# Varying a nanobody against a bacterial HMA domain-containing protein

Our target is a bacterial HMA domain-containing protein: MGAEDYQILTASAMQNILVFKTNIQSEGDLHIVKQIMCAIGIEDWNVDRKDIDCVLRVVSNEFSETQMIAHVTAAGFVCEELE

Our starting nanobody, with residues numbered sequentially along the chain: QVQLVESGGGLVQAGGSLRLSCAASGRTISDYDVGWFRQAPGKERDIVAAIIADDGSTYYADSVKGRFTISRDNAKNTVYLQMNSLKPEDTAVYYCNASLVGPGGRPEDTSWGQGTQVTVSS

Co-folded model of the target and the binder:
């Protein structure tokens, strides 16, 4: 196991949680969001559709809030940083 | 695992039309959520249209609504993207994606084609 492999494993252990206000609500909306997340390689996400803000929670070390907003809004959803 | 082959791309003048095909083998395409994505040079791969496994409901990105139509032919195991009124900003590599219904986000839950180039000139 080389130094690059060790660095990759160490970076993957540090997890960032991104949270957004959205209008993602229907089952159909969730199918679309899943397609987007699969396309960009995000495995750990959820939407709390019982929350008035339909909070999207994403675990990613690879994407910034700005990048996530761009992907979600490109699909036609409202997406703003929460907090 | 489902294998996907895109075809139908090419060079077309603005205002023209193309139909992309996503032919599936190894699995029944109607068991998957199928999406068309596109990636222009220097841009990320973004969703264009999708057709849902269960009820066949369709989705379109705002930038293509009214111009693009996604459809599925189960007899041919193929999903299509009819692209009308094409614009230079539609220029991209178009990819077909099939995602199993279930837990989200894992690469092994999805299959991609190799992509087909669409170039729209003015």
């Amino acid at each position: 196991m080389g130094a690059e492999d060790y660095q990759i494993l160490t970076a993957s252990a540090m997890q960032n949680i991104l949270v957004f206000k959205t209008n993602i609500q229907s089952e159909g909306d969730l199918h679309i969001v899943k397609q987007i997340m699969c396309a960009i390689g995000i495995e750990d996400w959820n939407v709390d559709r019982k929350d008035i803000d339909c909070v999207l929670r994403v675990v990613s070390n690879e994407f910034s809030e700005t990048q996530m907003i761009a992907h979600v809004t490109a699909a036609g959803f409202v997406c703003e940083e929460l907090e | 695992q489902v294998q996907l082959v895109e075809s139908g791309g090419g060079l077309v003048q603005a205002g023209g039309s193309l139909r992309l095909s996503c032919a599936a083998s190894g699995r029944t395409i109607s068991d998957y959520d199928v999406g068309w994505f596109r990636q222009a040079p220097g841009k990320e791969r973004d969703i264009v249209a999708a057709i849902i496994a269960d009820d066949g409901s369709t989705y379109y990105a705002d930038s293509v609504k009214g111009r693009f139509t996604i459809s599925r032919d189960n007899a041919k195991n193929t999903v299509y993207l009819q692209m009308n009124s094409l614009k230079p900003e539609d220029t991209a590599v178009y990819y077909c994606n099939a995602s199993l219904v279930g837990p989200g986000g894992r690469p092994e839950d999805t299959s991609w084609g190799q992509g087909t180039q669409v170039t729209v000139s003015s």

Everything we say about structures and binding comes from computational prediction, not from measurement.

## 1. Positions 107 and 110

We begin in the binder's CDR3, with P to I at position 107 and T to N at position 110. P107 rests against the target's E43, and T110 against its C38. The predicted outcome is a much more stable complex, so this variant becomes our baseline, the design to beat.

I107 lies against the target's C38, G41 and E43, and its backbone hydrogen-bonds to E43. N110 hydrogen-bonds to the backbone of C38 and A39. Elsewhere, the binder's V101 gains packing, while its D33, D46 and L100 lose hydrogen bonds. Replacing proline frees a backbone NH, and asparagine's amide suits exposed backbone, so either substitution could explain the gain.

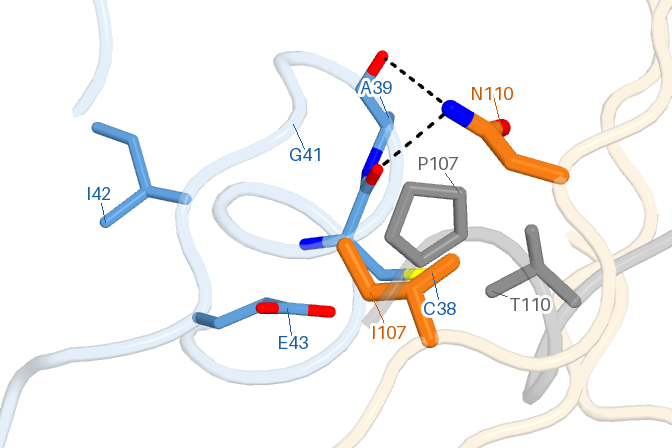
P to I at 107 and T to N at 110 beside target C38, A39 and G41 to E43, with old side chains gray, new ones orange and target residues blue. The close-ups each come from a single predicted structure, whose polar contacts are dashed; some don't hold up in repeat predictions, and the text doesn't count them.

## 2. Positions 101 and 109

Staying in CDR3, we try V to I at position 101 and D to L at position 109. V101 sits against the target's K34 and C38, while D109 only grazes C38. What this does to predicted binding is reduce it sharply. The new residues touch the same partners, so the contacts don't explain the drop. We keep the baseline.

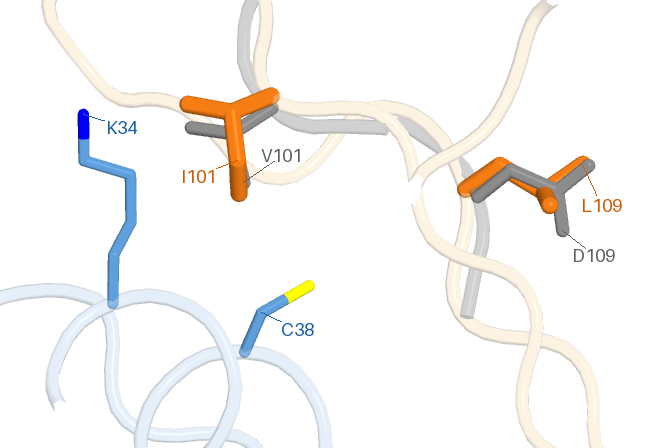
V to I at 101 and D to L at 109, with target K34 and C38.

## 3. Positions 33 and 110

Next come D to N at position 33, in CDR1, and N to S at position 110. In the baseline, D33 forms a salt bridge with the target's K34, and N110 holds the backbone of C38 and A39. Predicted binding afterward is far worse, and no reliable pose emerges. Asparagine lacks the charge for a salt bridge, and serine may be too short to reach the backbone. We drop both.

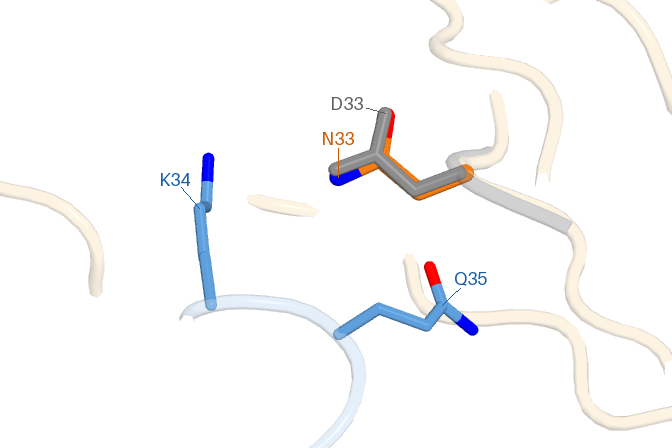
D to N at 33, laid onto the baseline's pose, with target K34 and Q35.

## 4. Position 59

Now a single substitution in CDR2: Y to T at position 59. The tyrosine leans on the target's G28, H31 and I32. With threonine, the binder is predicted to grip about the same. T59 keeps G28 and I32 but leaves H31, and the binder's D62 gains a backbone-to-backbone hydrogen bond with the target's A75. The ring seems dispensable, but the baseline stays.

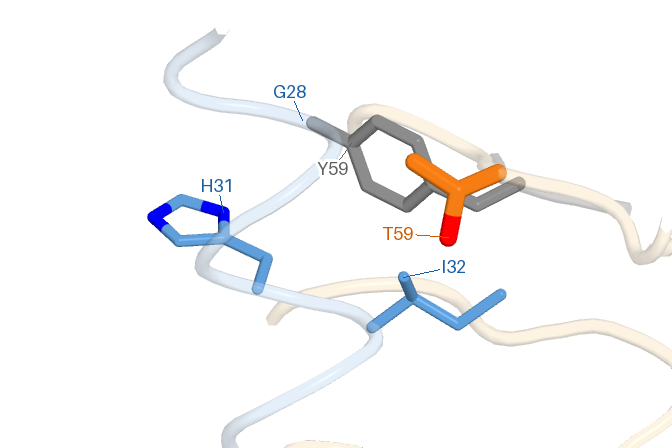
Y to T at 59, with target G28, H31 and I32.

## 5. Positions 105 and 110

We pair G to H at position 105, in CDR3, with N to W at position 110. G105 hardly meets the target's E43, whereas N110 bonds to the backbone of C38 and A39. In silico, affinity falls far below the baseline's, with no dependable placement on the target. Tryptophan probably cannot mimic the small amide, and histidine may restrict a loop that needs glycine's flexibility. Neither is kept.

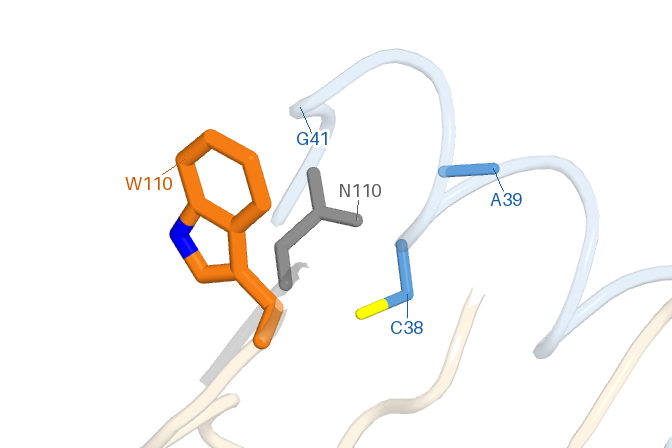
N to W at 110, laid onto the baseline's pose, with target C38, A39 and G41.

## 6. Positions 33 and 105

This step makes D to L at position 33 and G to K at position 105. D33 pairs with the target's K34, and G105 skims its E43. The computed outcome is a strongly destabilized complex whose arrangement is uncertain. You might expect lysine to suit nearby E43, but any benefit is apparently outweighed by losing the salt bridge, the glycine or both. The baseline stands.

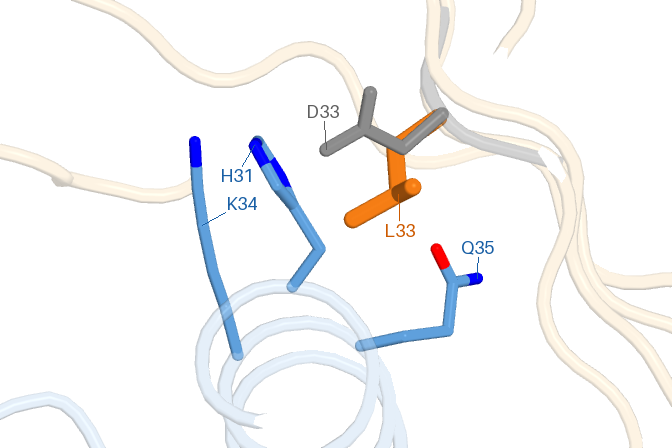
D to L at 33, laid onto the baseline's pose, with target H31, K34 and Q35.

## 7. Positions 52 and 110

Here we have I to N at position 52, in CDR2, and N to L at position 110. I52 contacts the target's H31, and N110 its backbone at C38 and A39. This variant greatly reduces predicted binding and finds no convincing pose, so we set it aside. Leucine is about asparagine's size, but its side chain cannot hydrogen-bond. That is a plausible cause, though position 52 may contribute.

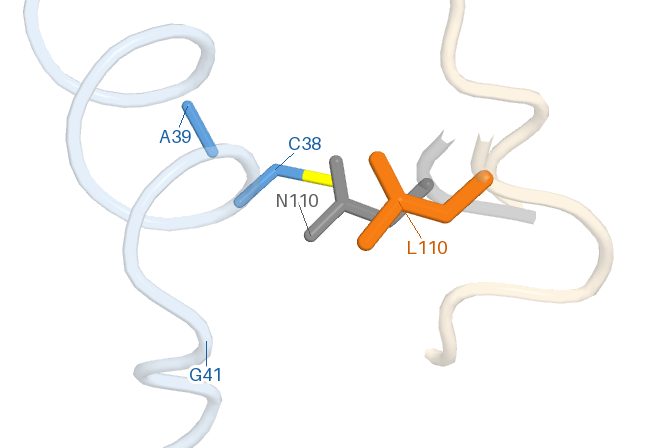
N to L at 110, laid onto the baseline's pose, with target C38, A39 and G41.

## 8. Position 99

Consider S to A at position 99, in CDR3. The serine hydrogen-bonds to the target's Q35 and touches C38. Modelled binding after this substitution is worse than the baseline's. A99 still touches C38, but the bond to Q35 is gone. Since only a hydroxyl is removed, that polar group is probably useful here, and we retain serine.

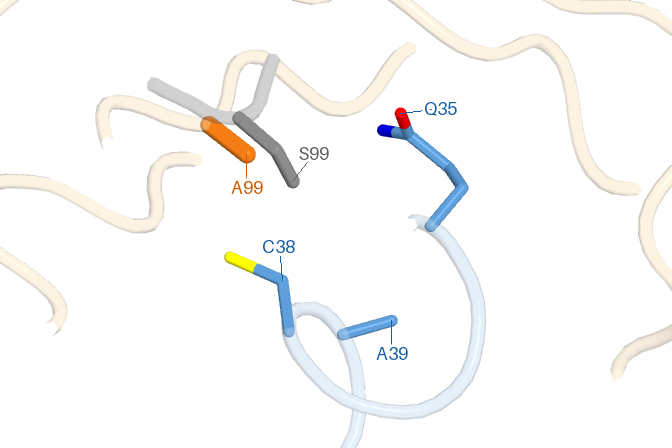
S to A at 99, with target Q35, C38 and A39.

## 9. Positions 59 and 110

We now try Y to W at position 59 with N to W at position 110. Y59 covers the target's G28, H31 and I32, and N110 bonds to the backbone of C38 and A39. With both tryptophans, the expected grip is much weaker and the pose is unresolved. W110 also appears in step 5, which makes it the likelier culprit, although W59 is never tested alone. We keep neither.

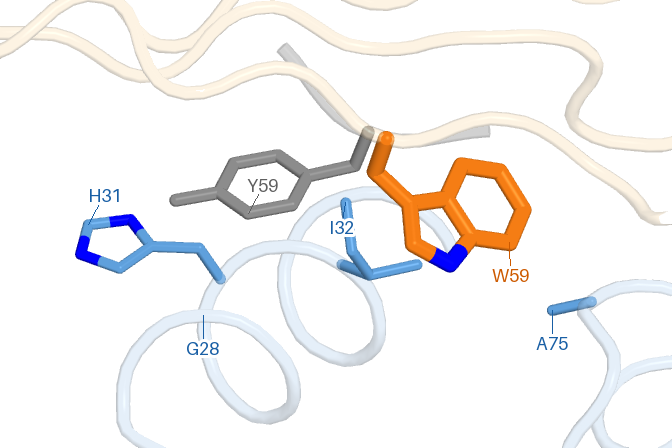
Y to W at 59, with target G28, H31, I32 and A75.

## 10. Positions 33 and 110

Take D to N at position 33 again, this time with N to T at position 110. The old residues hold the target's K34 and its C38–A39 backbone, respectively. Computed affinity declines steeply, and no trustworthy pose appears. Threonine is what we started with at 110, where it lacked those backbone bonds, so this variant probably gives up both polar anchors. The baseline remains.

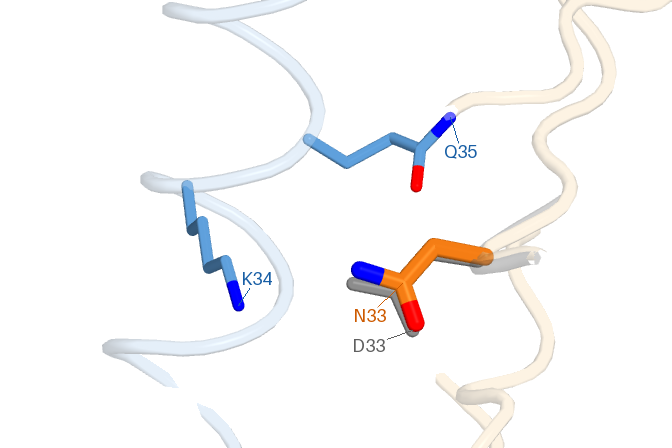
D to N at 33, laid onto the baseline's pose, with target K34 and Q35.

## 11. Positions 33 and 109

This time D to L at position 33 comes with D to N at position 109. D33 has its salt bridge to the target's K34, and D109 just brushes C38. The predicted outcome is a far less stable complex with no settled geometry, and we discard it. The lost salt bridge is the obvious suspect, but D109 is also replaced in step 2 and could matter to the loop's shape.

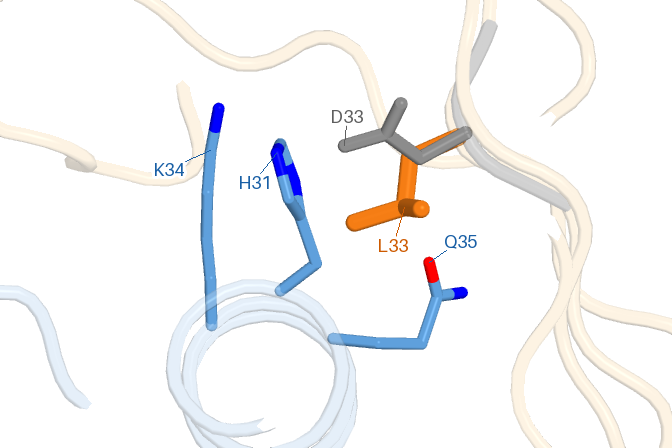
D to L at 33, laid onto the baseline's pose, with target H31, K34 and Q35.

## 12. Positions 52 and 99

Next are I to D at position 52 and S to N at position 99. I52 rests on the target's H31, while S99 bonds to Q35 and touches C38. What this pair does to predicted binding is improve it, giving us a new baseline.

D52 hydrogen-bonds to H31, and N99 preserves both of serine's interactions. Around them, the binder's Y59 bonds to H31, D62 bonds to the backbone of A75, and A50 meets Q35. Its F37 and N97 lose Q35, and V101 loses K34. A polar partner may suit the histidine better, but we cannot divide the credit.

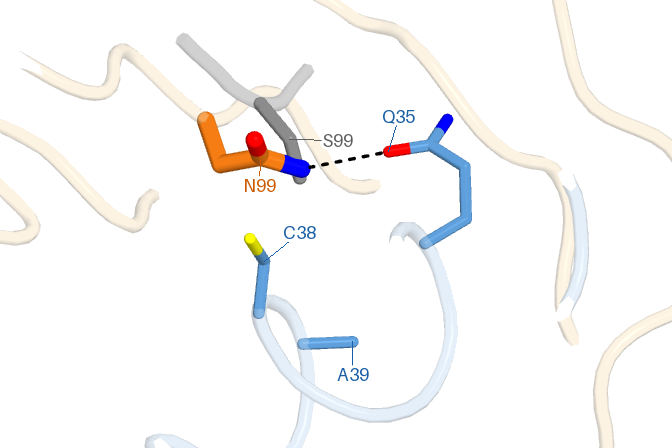
S to N at 99, with target Q35, C38 and A39.

## 13. Position 97

At the start of CDR3, we make N to I at position 97. The asparagine lies against the target's A39. Predicted binding afterward is far below the baseline's, and the binder cannot be placed with confidence. A hydrophobic residue might seem a good match for alanine, but branched isoleucine may crowd the site, and it removes an amide that bonded to the target's Q35 earlier. N97 stays.

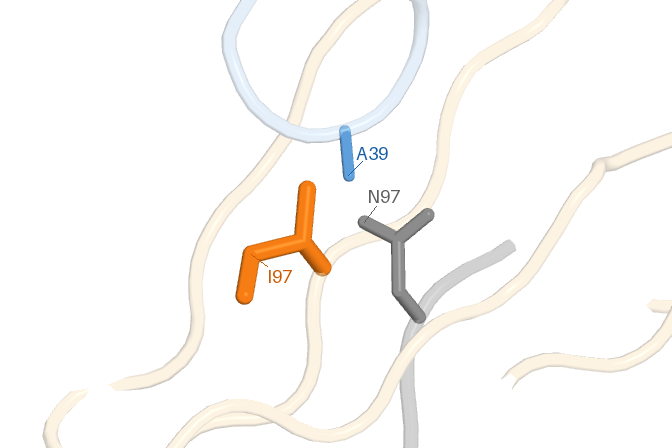
N to I at 97, with target A39.

## 14. Position 59

We return to CDR2 for Y to N at position 59. The tyrosine currently packs against the target's G28, H31 and I32 and hydrogen-bonds to H31. With asparagine, the modelled grip is better, and we adopt this as the baseline.

N59 touches only G28 and I32. The binder's F37 and N97 regain their contacts with Q35, while N99 gives up its bond there. Perhaps the smaller residue lets the binder settle differently on this helix. Threonine brought no gain on an earlier baseline, so size may not be the whole story.

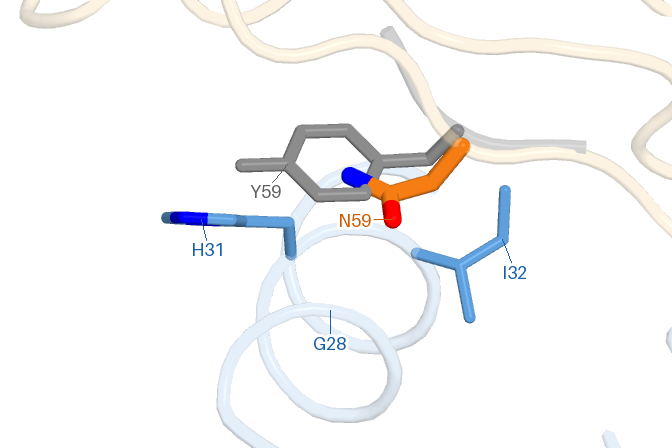
Y to N at 59, with target G28, H31 and I32.

## 15. Positions 33 and 34

In CDR1, we try D to Y at position 33 and V to Y at position 34. D33 pairs with the target's K34, and the binder's V34 scarcely reaches Q35. In silico, affinity drops a long way. Y33 only skims K34 and Q35, Y34 stays marginal, and the binder's N110 gains packing on A39. The rings seem to offer little in exchange for the salt bridge, so we leave them behind.

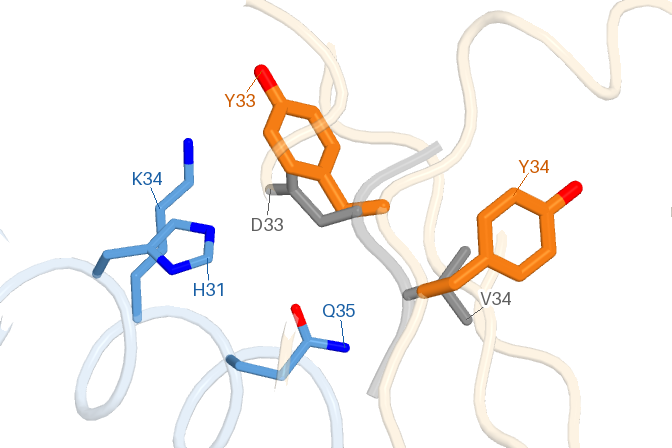
D to Y at 33 and V to Y at 34, with target H31, K34 and Q35.

## 16. Positions 105 and 110

Now we combine G to S at position 105 with N to S at position 110. G105 grazes the target's E43, and N110 bonds to the backbone of C38 and A39. The computed outcome is a heavily destabilized complex. S105 still only grazes E43, and S110 makes no lasting target contact. This supports the idea that serine is too short at 110, though losing glycine may also cost something. The baseline holds.

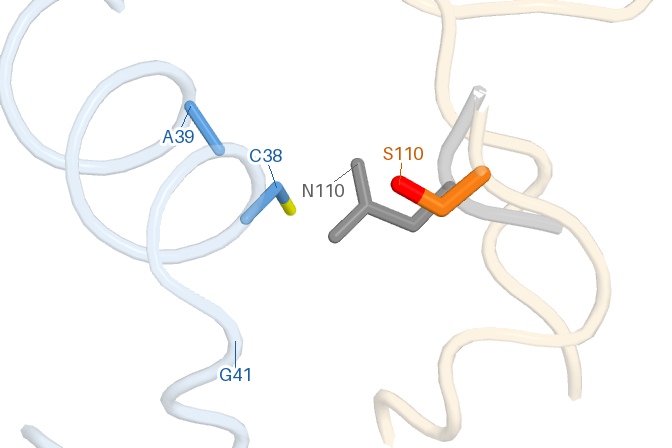
N to S at 110, with target C38, A39 and G41.

## 17. Positions 34 and 59

Here the substitutions are V to L at position 34 and N to S at position 59. V34 is barely in touch with the target's Q35, and N59 sits against G28 and I32. The variant cuts predicted binding severely, and we pass it over. Yet S59 bonds to the backbone of G28 and keeps I32, and the binder's D52 gains a salt bridge to K34. These contacts don't explain the loss. L34 remains peripheral, so its bulk may disturb the nanobody's own packing.

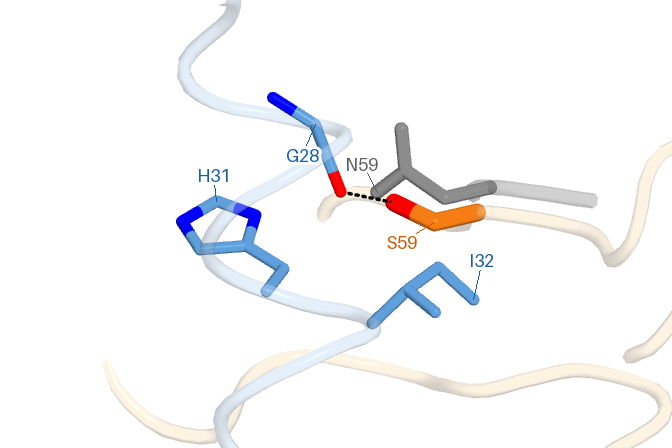
N to S at 59, with target G28, H31 and I32.

## 18. Positions 55 and 105

We make D to N at position 55, in CDR2, and G to R at position 105. The old residues only brush the target's H31 and E43, respectively. Expected binding afterward is worse than the baseline's. R105 reaches a hydrogen bond with the backbone of the target's W45, while N55 has no consistent contact. The new bond apparently fails to offset the lost glycine or lost charge, and neither substitution is kept.

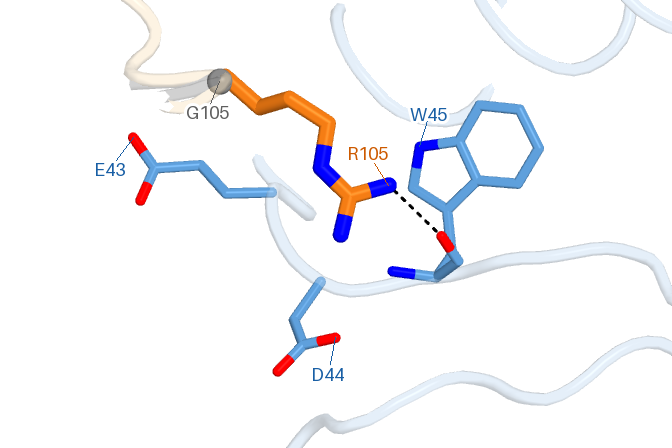
G to R at 105, with target E43, D44 and W45.

## 19. Positions 52 and 105

This step brings D to E at position 52 and G to W at position 105. In this baseline, D52 only lightly touches the target's H31, and G105 its E43. With these substitutions, the predicted grip is far weaker and no credible pose is found. Glutamate keeps the charge but adds length, and tryptophan puts a large ring into the loop. Either might fit badly, so the baseline is unchanged.

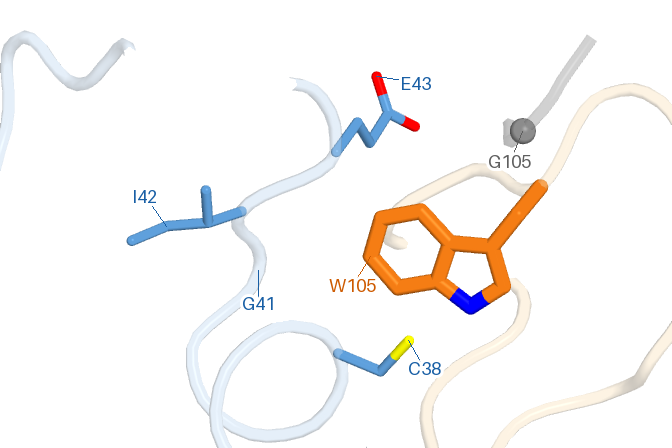
G to W at 105, laid onto the baseline's pose, with target C38, G41, I42 and E43.

## What this target wants from a binder

The best design comes from step 14 and carries D52, N59, N99, I107 and N110. It is predicted to bind far better than our starting nanobody, with a confidently modelled interface.

Its sequence is: QVQLVESGGGLVQAGGSLRLSCAASGRTISDYDVGWFRQAPGKERDIVAAIDADDGSTNYADSVKGRFTISRDNAKNTVYLQMNSLKPEDTAVYYCNANLVGPGGRIEDNSWGQGTQVTVSS

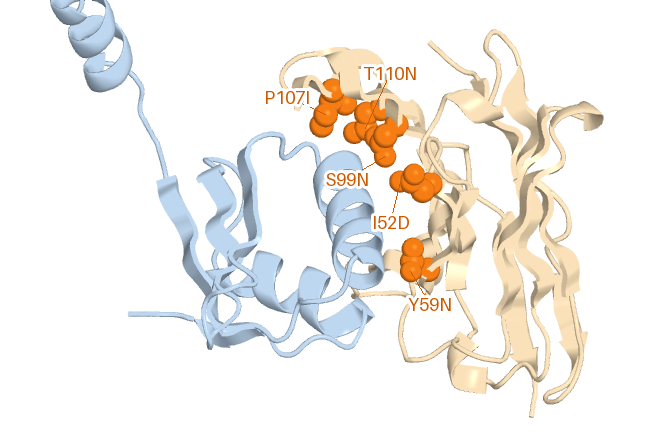
The whole final complex, with the target pale blue, the binder pale orange and side chains that differ from the start as orange spheres.

The predictions favor precise polar contacts along the target's helix from G28 to A39. That means an acidic binder residue at 33 for K34, an amide at 110 for the backbone of C38 and A39, and asparagine at 97 for Q35. They also favor compact polar residues at 52, 59 and 99. At 107, isoleucine supplies both packing and a backbone bond to the target's E43.

The binder's framework provides much of the hydrophobic contact. F37 and W112 meet the target's A39, I47 lies across I32, Q35, I36 and A75, and A61 and D62 engage A75. We never vary these positions, so their roles rest on the modelled structure alone.

As for what to avoid, the predictions argue against replacing the binder's D33, N110, G105 or D109, or enlarging its V34, although all those substitutions come in pairs. Isoleucine at 97 and alanine at 99 each weaken predicted binding on their own. Above all, the predictions favor preserving the polar anchors over adding bulk or extra contacts.